Client: The target is a 4Fe-4S ferredoxin iron-sulfur binding domain protein: MPKVLRADNMNKCLGCFTCMLTCAAVNHNNHNLAKSSIKVKTRGGLQSKFAATICVACKEPACAEACPTNALVKRPGGGVKLIEEKCIACEKCVSACIVGSIHMDYDRKIPIVCKHCGACVRMCPHNCLSMEEVSEQDDR

The starting antibody Fv is: VH: EVQLVESGGGLVQPGGSLRLSCAASGFTFSDYHMNWVRQAPGKGLEWVSWISYSGAVIYYADSVKGRFTISRDNAKNSLSLQMNSLRDEDTAVYYCARDPEKPHYDKMAVWGQGTTVTVSS VL: DIQMTQSPSSVSASVGDRVTITCRASQGNEDGLAWYQQKPGKAPKFLIYAASNLQSGVPSRFSGSGSGTDFTLTISSLQPEDFATYYCLQTGRDSETFGGGTKVEIK

Folding the sequences together gives this model.
């Protein structure tokens, strides 16, 4: 059963940013929060709530469709996988994402795309994130 | 043979509307992203709009946003450009073009011969 | 959006001359840089992709190169059929951007 990342409990978030550090380290071999696929931001103020921008694992991903070299391919259960050697760094996928979850790694000139690996879920001390089992069906 | 044939150009008054069509043949149209590109008399090439192979993703040049609408009908192998609120600066030859593939350019960039749009009072 | 500066705007040259045309892009990306040739009254013809790769059927006297944000198209020995206007093109995030063009005239 394919699994996808959900951010359903961000009201519990206290802003430790462990999820972003983990994502950058595990998936992008980097300690820079800018390399994380998940983005956690405050909405403002000292006791403001935090929001997460994540890939929503589209069944028909616009980012893959916009890619001129087919460097982004559909994964089972939704979302995409990056084939780095095909990427030409045009950034069309950044503009195409319906939720704005894709950012560029400007050092490597590739998009930062969530793999739905669940590492951020396992490392969140406040259970803000979860992995959901989903159907591979393309109905929507 | 791979072909793109534009039609629908003509003379129109400022503020008027015109619909351009591009008929595709000789390739699997639904596999390719498509463009409209224009060239004003004596001027250079200007990209106008882009549409993905299914039509789900669309981009426009800033100069035409809100006035032009690109669309495609993959069952009829046709690309369209609806042009509204036309201005003098929209006078140009309009080309449809199949998006160039990089780095696998053996799928050639194919251009039509163009259709002329003249906006004048 | 990407800004493209193409120079010169025109050049007069004799048959056999070496002609060099340049484009400067606001963002350097060789894989997204292409060159086109356009003869009067005709649709553009694709010459070079990914800055340096010659399209099939293009004469070997055409070559492209580029590093960083600076790219060149070179015609090593100008022929009468090379009289045309040349354009660079760069692929961007939500746009395609042509250079302003270079008209090559045969003396």
């Amino acid at each position: 059963m394919p699994k996808v990342l959900r951010a359903d409990n961000m009201n519990k978030c206290l802003g430790c940013f462990t999820c972003m550090l983990t994502c950058a380290a595990v998936n992008h071999n980097n300690h820079n929060l800018a390399k994380s696929s998940i983005k956690v931001k405050t909405r403002g103020g000292l006791q403001s709530k935090f929001a997460a921008t994540i890939c929503v694992a589209c069944k028909e991903p616009a980012c893959a469709e916009a890619c001129p070299t087919n460097a982004l391919v559909k994964r089972p259960g939704g979302g995409v996988k990056l084939i780095e050697e095909k990427c030409i760094a045009c950034e069309k996928c950044v503009s195409a994402c319906i939720v704005g979850s894709i950012h560029m790694d400007y050092d490597r000139k590739i998009p930062i795309v969530c793999k739905h690996c669940g590492a951020c879920v396992r490392m969140c001390p406040h259970n803000c994130l979860s992995m959901e089992e989903v159907s591979e069906q393309d109905d929507r | 043979e791979v072909q793109l044939v534009e039609s629908g150009g003509g003379l129109v008054q400022p503020g008027g509307s015109l619909r351009l069509s591009c008929a595709a043949s000789g390739f699997t149209f639904s596999d390719y992203h498509m463009n409209w590109v224009r060239q004003a008399p004596g001027k250079g090439l200007e990209w106008v709009s882009w549409i993905s192979y299914s039509g789900a993703v669309i981009y426009y040049a800033d100069s035409v946003k809100g006035r032009f609408t690109i669309s495609r009908d993959n069952a009829k192998n046709s690309l369209s450009l609806q042009m509204n609120s036309l201005r003098d600066e929209d006078t140009a030859v309009y080309y449809c073009a199949r998006d160039p593939e990089k780095p696998h350019y053996d799928k050639m960039a194919v251009w039509g011969q163009g259709t002329t749009v003249t906006v004048s009072s | 959006d990407i800004q493209m500066t193409q120079s010169p705007s025109s050049v007069s040259a004799s048959v056999g001359d070496r002609v060099t045309i340049t484009c400067r892009a606001s963002q350097g990306n060789e894989d997204g840089l292409a060159w086109y040739q356009q003869k009067p009254g005709k649709a553009p013809k694709f010459l070079i992709y990914a800055a340096s790769n010659l399209q099939s059927g293009v004469p070997s006297r055409f070559s492209g190169s580029g590093s960083g944000t600076d790219f060149t198209l070179t015609i090593s020995s100008l022929q009468p059929e090379d009289f045309a206007t040349y354009y660079c093109l760069q692929t961007g995030r939500d746009s395609e951007t042509f250079g302003g063009g270079t008209k090559v005239e045969i003396k």

Consultant: The structures here are computed rather than measured, so every effect on binding is a prediction too.

Client: Numbering each chain sequentially, true or false: heavy Y53N + heavy G55K makes the antibody a weaker binder.

Consultant: True, it is predicted to become weaker. In CDR-H2, heavy Y53 rests against target E65, which heavy G55 only grazes. The variant has no reliable modelled placement, so its contacts are unknown. Losing the aromatic ring or the flexible glycine could each be costly. The starting design remains the running best.

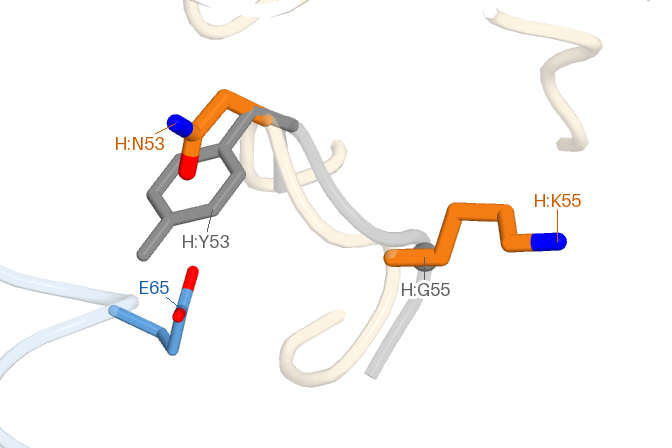
Heavy Y53N + heavy G55K beside target E65, with old side chains in gray, new ones in orange and the target in blue. The close-ups each come from a single predicted structure, whose polar contacts are dashed; the text follows the consensus of the predictions, so the two can differ.

Client: Is heavy Y53T likely to strengthen binding?

Consultant: No, it probably weakens it. This design also lacks a dependable pose, but it isolates the position. Threonine keeps a hydroxyl while giving up the ring that lies against target E65, which suggests that tyrosine's reach and broad surface are what matter.

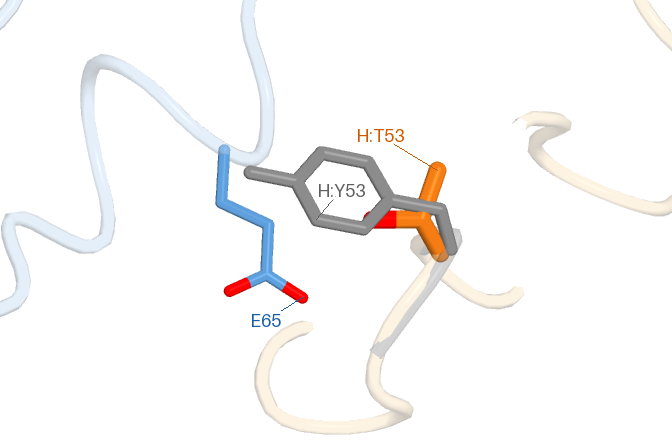
Heavy Y53T beside target E65.

Client: Would the light G32L variant outcompete the running best for the target?

Consultant: Yes, the prediction is that it would. Light G32 in CDR-L1 has no consistent contact, whereas leucine settles against target I88 and C90, plausibly burying hydrophobic surface that glycine cannot reach.

Other contacts rearrange. Heavy Y59 gains a hydrogen bond to the backbone of target A96, and light D31 leaves target I88. Light R93 loses its backbone bond with target C90 and trades packing against target S95 for a hydrogen bond. Light G32L is carried forward.

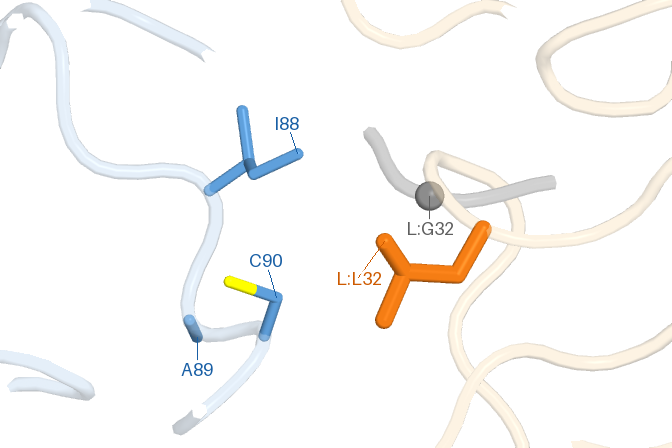
Light G32L with target I88, A89 and C90.

Client: Which better describes heavy S52I + heavy P103T: a stronger binder than the running best, or a weaker one?

Consultant: A much weaker one, by prediction. Heavy S52 sits against target E65 and hydrogen-bonds to it, while heavy P103 in CDR-H3 leans on target T69. No trustworthy pose emerges for the variant. Isoleucine would put a greasy branch where a hydroxyl meets an acidic residue, a likely penalty, though replacing the proline may contribute.

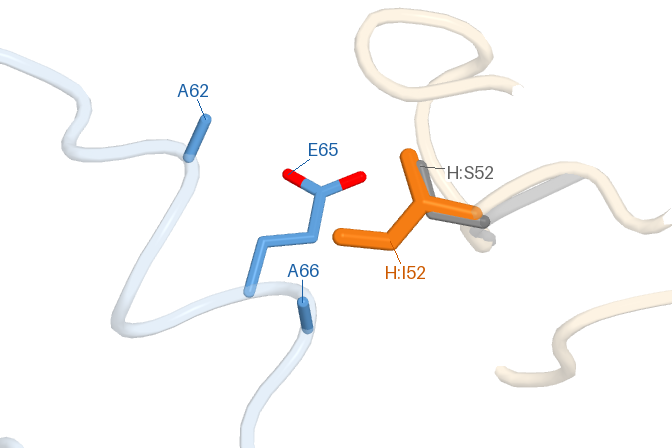
Heavy S52I laid onto the earlier design's pose, near target A62, E65 and A66.

Client: I'm thinking about heavy H33K. Worth it?

Consultant: Probably not; binding is predicted to fall sharply. Heavy H33 in CDR-H1 hydrogen-bonds to the backbone of target E65, and the lysine variant cannot be placed with confidence. A positive charge near glutamate sounds attractive, but this bond is to the main chain and may depend on histidine's compact, rigid shape.

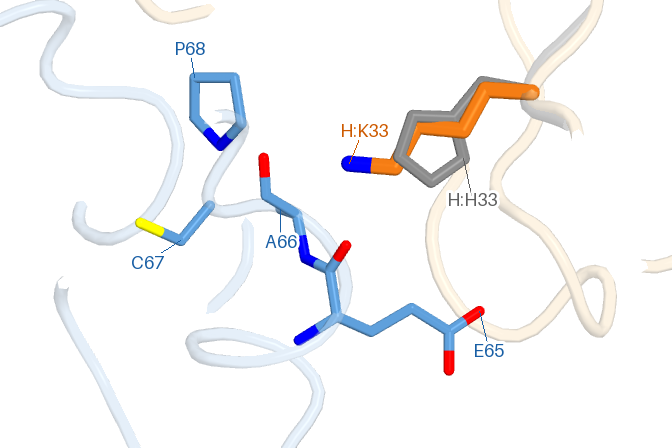
Heavy H33K overlaid on the earlier pose, with target E65, A66, C67 and P68.

Client: Choose one label for light R93D + light S95F: beneficial, detrimental, or neutral.

Consultant: Detrimental, with a large predicted loss. In CDR-L3, light R93 forms a salt bridge with target E91, lies against target V94 and hydrogen-bonds to target S95 and Y106. Light S95 merely brushes target K92. The new contacts are uncertain, but aspartate could repel target E91, and phenylalanine could crowd the loop. Their effects cannot be separated.

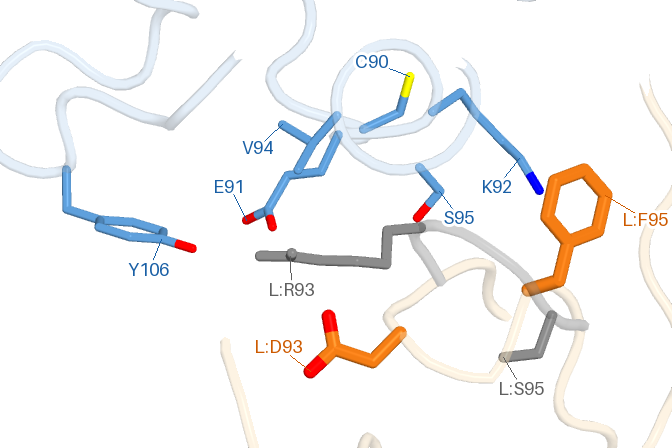
Light R93D + light S95F overlaid on the earlier pose, with target E91, K92, V94, S95 and Y106.

Client: True or false: heavy P103E + light T91S makes the antibody a weaker binder.

Consultant: False, it is predicted to become stronger. Heavy P103 rests on target T69, while the glutamate only skims target P68. Light residue 91 grazes target K92 before and after. Elsewhere, heavy H33 gains packing against target E65, light D31 returns to target I88, and light R93 loses its backbone hydrogen bond to target S95. These contacts do not clearly explain the gain or single out either substitution. Both join the running best.

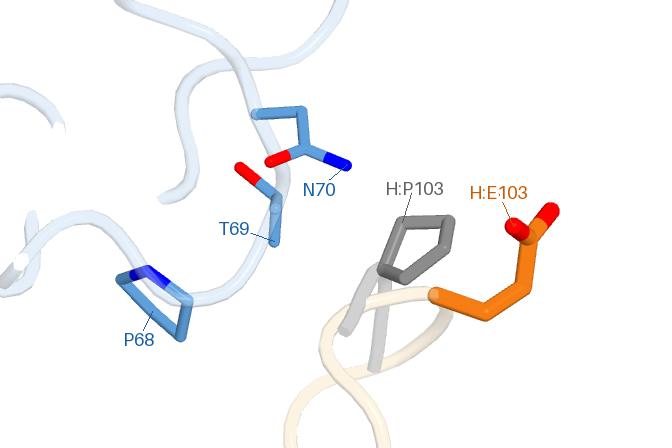
Heavy P103E with target P68, T69 and N70.

Client: Is heavy Y105W + light L32F likely to strengthen binding?

Consultant: No, it is expected to weaken it greatly. Heavy Y105 and light L32 both press against target I88, and the leucine also reaches target C90. Enlarging two side chains around one residue may overfill the space, although without a credible pose that remains an inference.

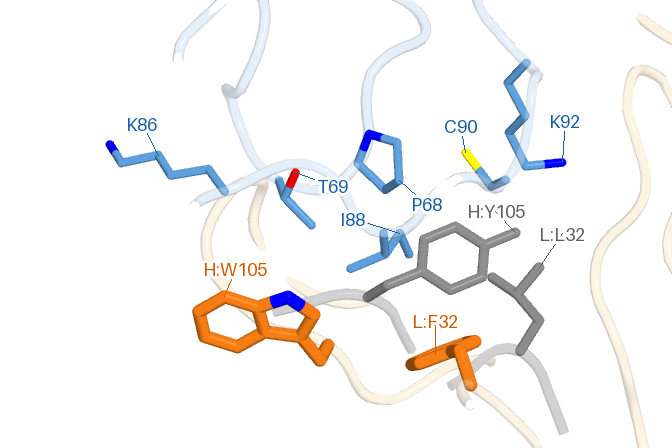
Heavy Y105W + light L32F with target P68, T69, K86, I88, C90 and K92.

Client: Would the heavy S52R variant outcompete the running best?

Consultant: No, it is predicted to lose by a wide margin. The substitution removes the serine that hydrogen-bonds to target E65, and no convincing bound arrangement results. Arginine could in principle pair with glutamate, so the outcome suggests that fit matters more here than opposite charge.

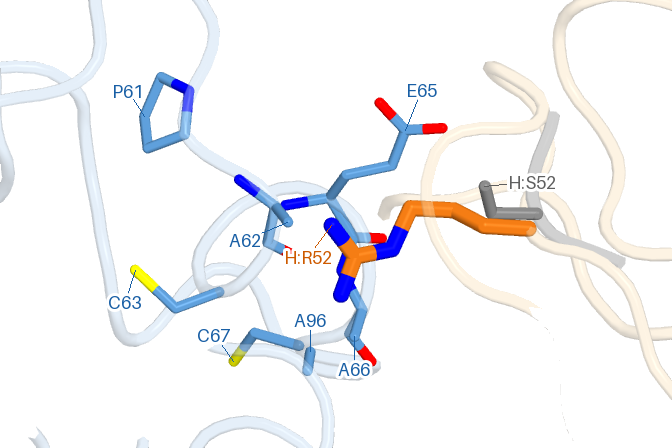
Heavy S52R laid onto the earlier pose, among target residues including A62, E65, A66 and A96.

Client: Which better describes heavy S52Y + light E96L: stronger than the running best, or weaker?

Consultant: Far weaker, according to the prediction. Two polar contacts are at stake: heavy S52's hydrogen bond to target E65 and light E96's salt bridge with target K92. The variant's pose is unresolved, but leucine cannot form that bridge. Tyrosine, like isoleucine and arginine, may also be too large for heavy position 52. Either substitution could account for the loss.

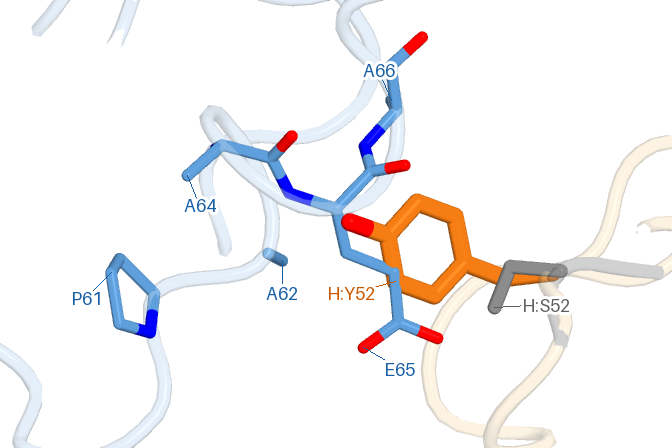
Heavy S52Y overlaid on the earlier pose, with target P61, A62, A64, E65 and A66.

Client: I'm considering heavy Y105K + light R93F. Worth it?

Consultant: Probably not; a steep drop in binding is predicted. Heavy Y105 covers target I88, while light R93 engages target E91, V94 and Y106. Where the replacements would sit is unclear. Chemically, both look mismatched: lysine brings a charge to a hydrophobic contact, and phenylalanine can supply neither arginine's salt bridge nor its side-chain hydrogen bond.

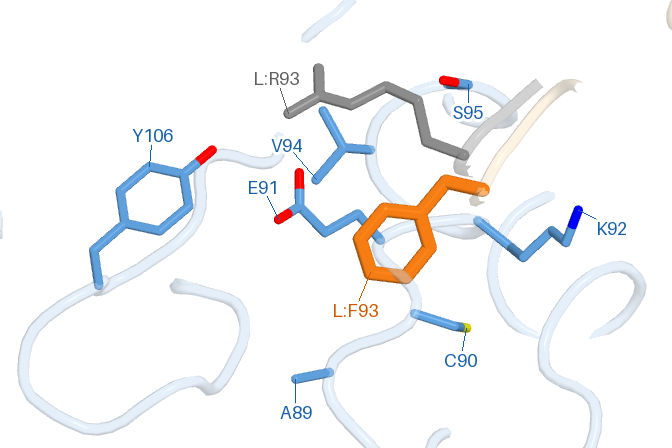
Light R93F laid onto the earlier pose, near target residues including E91, V94, S95 and Y106.

Client: Choose one label for heavy Y105D + light D94E: beneficial, detrimental, or neutral.

Consultant: Detrimental, and heavily so in the prediction, with no reliable pose. Light D94 makes only glancing contact with target S95, and glutamate preserves its charge. Swapping the ring of heavy Y105 for a small acid beside target I88 seems the likelier cause, but that substitution is not tested alone.

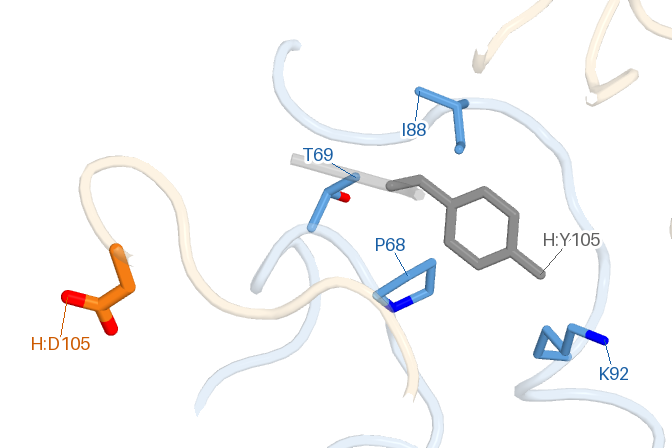
Heavy Y105D overlaid on the earlier pose, with target P68, T69, I88 and K92.

Client: True or false: heavy A56S + light D31Y makes the antibody a weaker binder.

Consultant: False, it is predicted to become much stronger. Heavy A56 hardly reaches target E65, whereas serine hydrogen-bonds to it. Light residue 31 lies against target I88 in both designs, but an aromatic ring plausibly suits that hydrophobic side chain better than a carboxylate does.

The target's backbone also gains hydrogen bonds, from heavy Y59 at target S95 and from heavy K102 at target A64 and E65. The credit belongs to the pair, and both enter the running best.

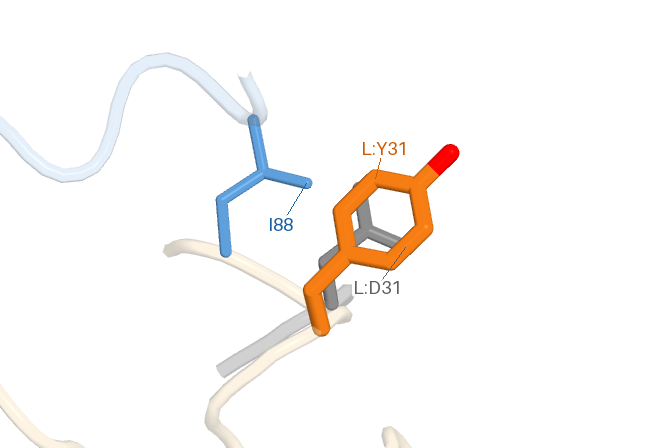
Light D31Y beside target I88.

Client: Is heavy Y53N + light N29Y likely to strengthen binding?

Consultant: No, weaker binding is predicted. Asparagine at heavy position 53 only brushes target E65, and heavy H33 loses its packing there too. Light N29 hydrogen-bonds to the backbone of target I88, while the tyrosine instead rests against target C90. The loss fits the other heavy Y53 replacements, though the missing light-chain hydrogen bond may also matter. Neither substitution is kept.

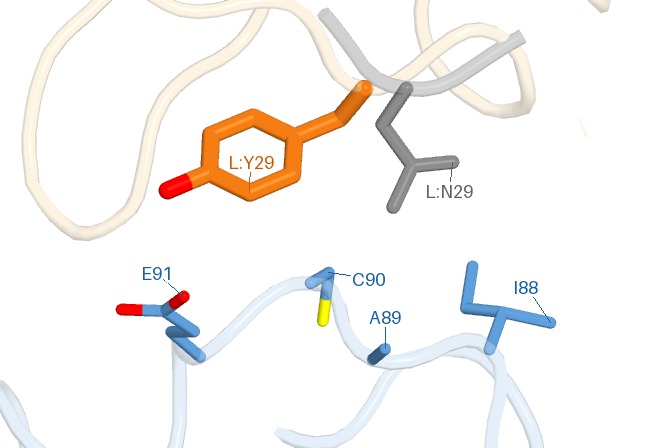
Light N29Y with target I88, A89, C90 and E91.

Client: Which design ranks best overall?

Consultant: The one carrying heavy A56S + heavy P103E + light D31Y + light G32L + light T91S. It is predicted to bind far better than the start, and its interface is modelled with confidence.

Its sequence is: VH: EVQLVESGGGLVQPGGSLRLSCAASGFTFSDYHMNWVRQAPGKGLEWVSWISYSGSVIYYADSVKGRFTISRDNAKNSLSLQMNSLRDEDTAVYYCARDPEKEHYDKMAVWGQGTTVTVSS VL: DIQMTQSPSSVSASVGDRVTITCRASQGNEYLLAWYQQKPGKAPKFLIYAASNLQSGVPSRFSGSGSGTDFTLTISSLQPEDFATYYCLQSGRDSETFGGGTKVEIK

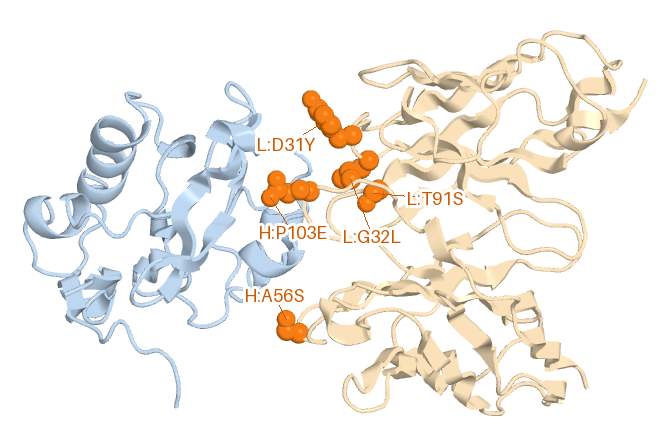
The final complex, with the target in pale blue, the binder in pale orange and side chains that differ from the start as orange spheres.

Client: What does this target want from a binder?

Consultant: Around target E65, the predictions favor small hydrogen-bond donors at heavy S52, S54 and S56, a ring at heavy Y53, and backbone bonds from heavy H33 and K102.

At target I88, they favor hydrophobic packing from light Y31 and L32, with light N29 bonding to the backbone. Nearby, light R93 supplies a positive partner for target E91, and heavy Y59 bonds to the backbone of target S95 and A96.

In the final model, heavy E103 makes fuller contact than when introduced, forming a salt bridge with target K86 and hydrogen bonds with target P68 and N70. Heavy Y105 lies on target T69. Target K92 hydrogen-bonds to light S91 and G92, while its earlier bridge with light E96 is absent.

The predictions argue against bulk at heavy 52, lysine at heavy 33 and small polar residues at heavy 53. On the evidence of paired substitutions only, they also discourage replacing light R93 or heavy Y105, or enlarging light L32.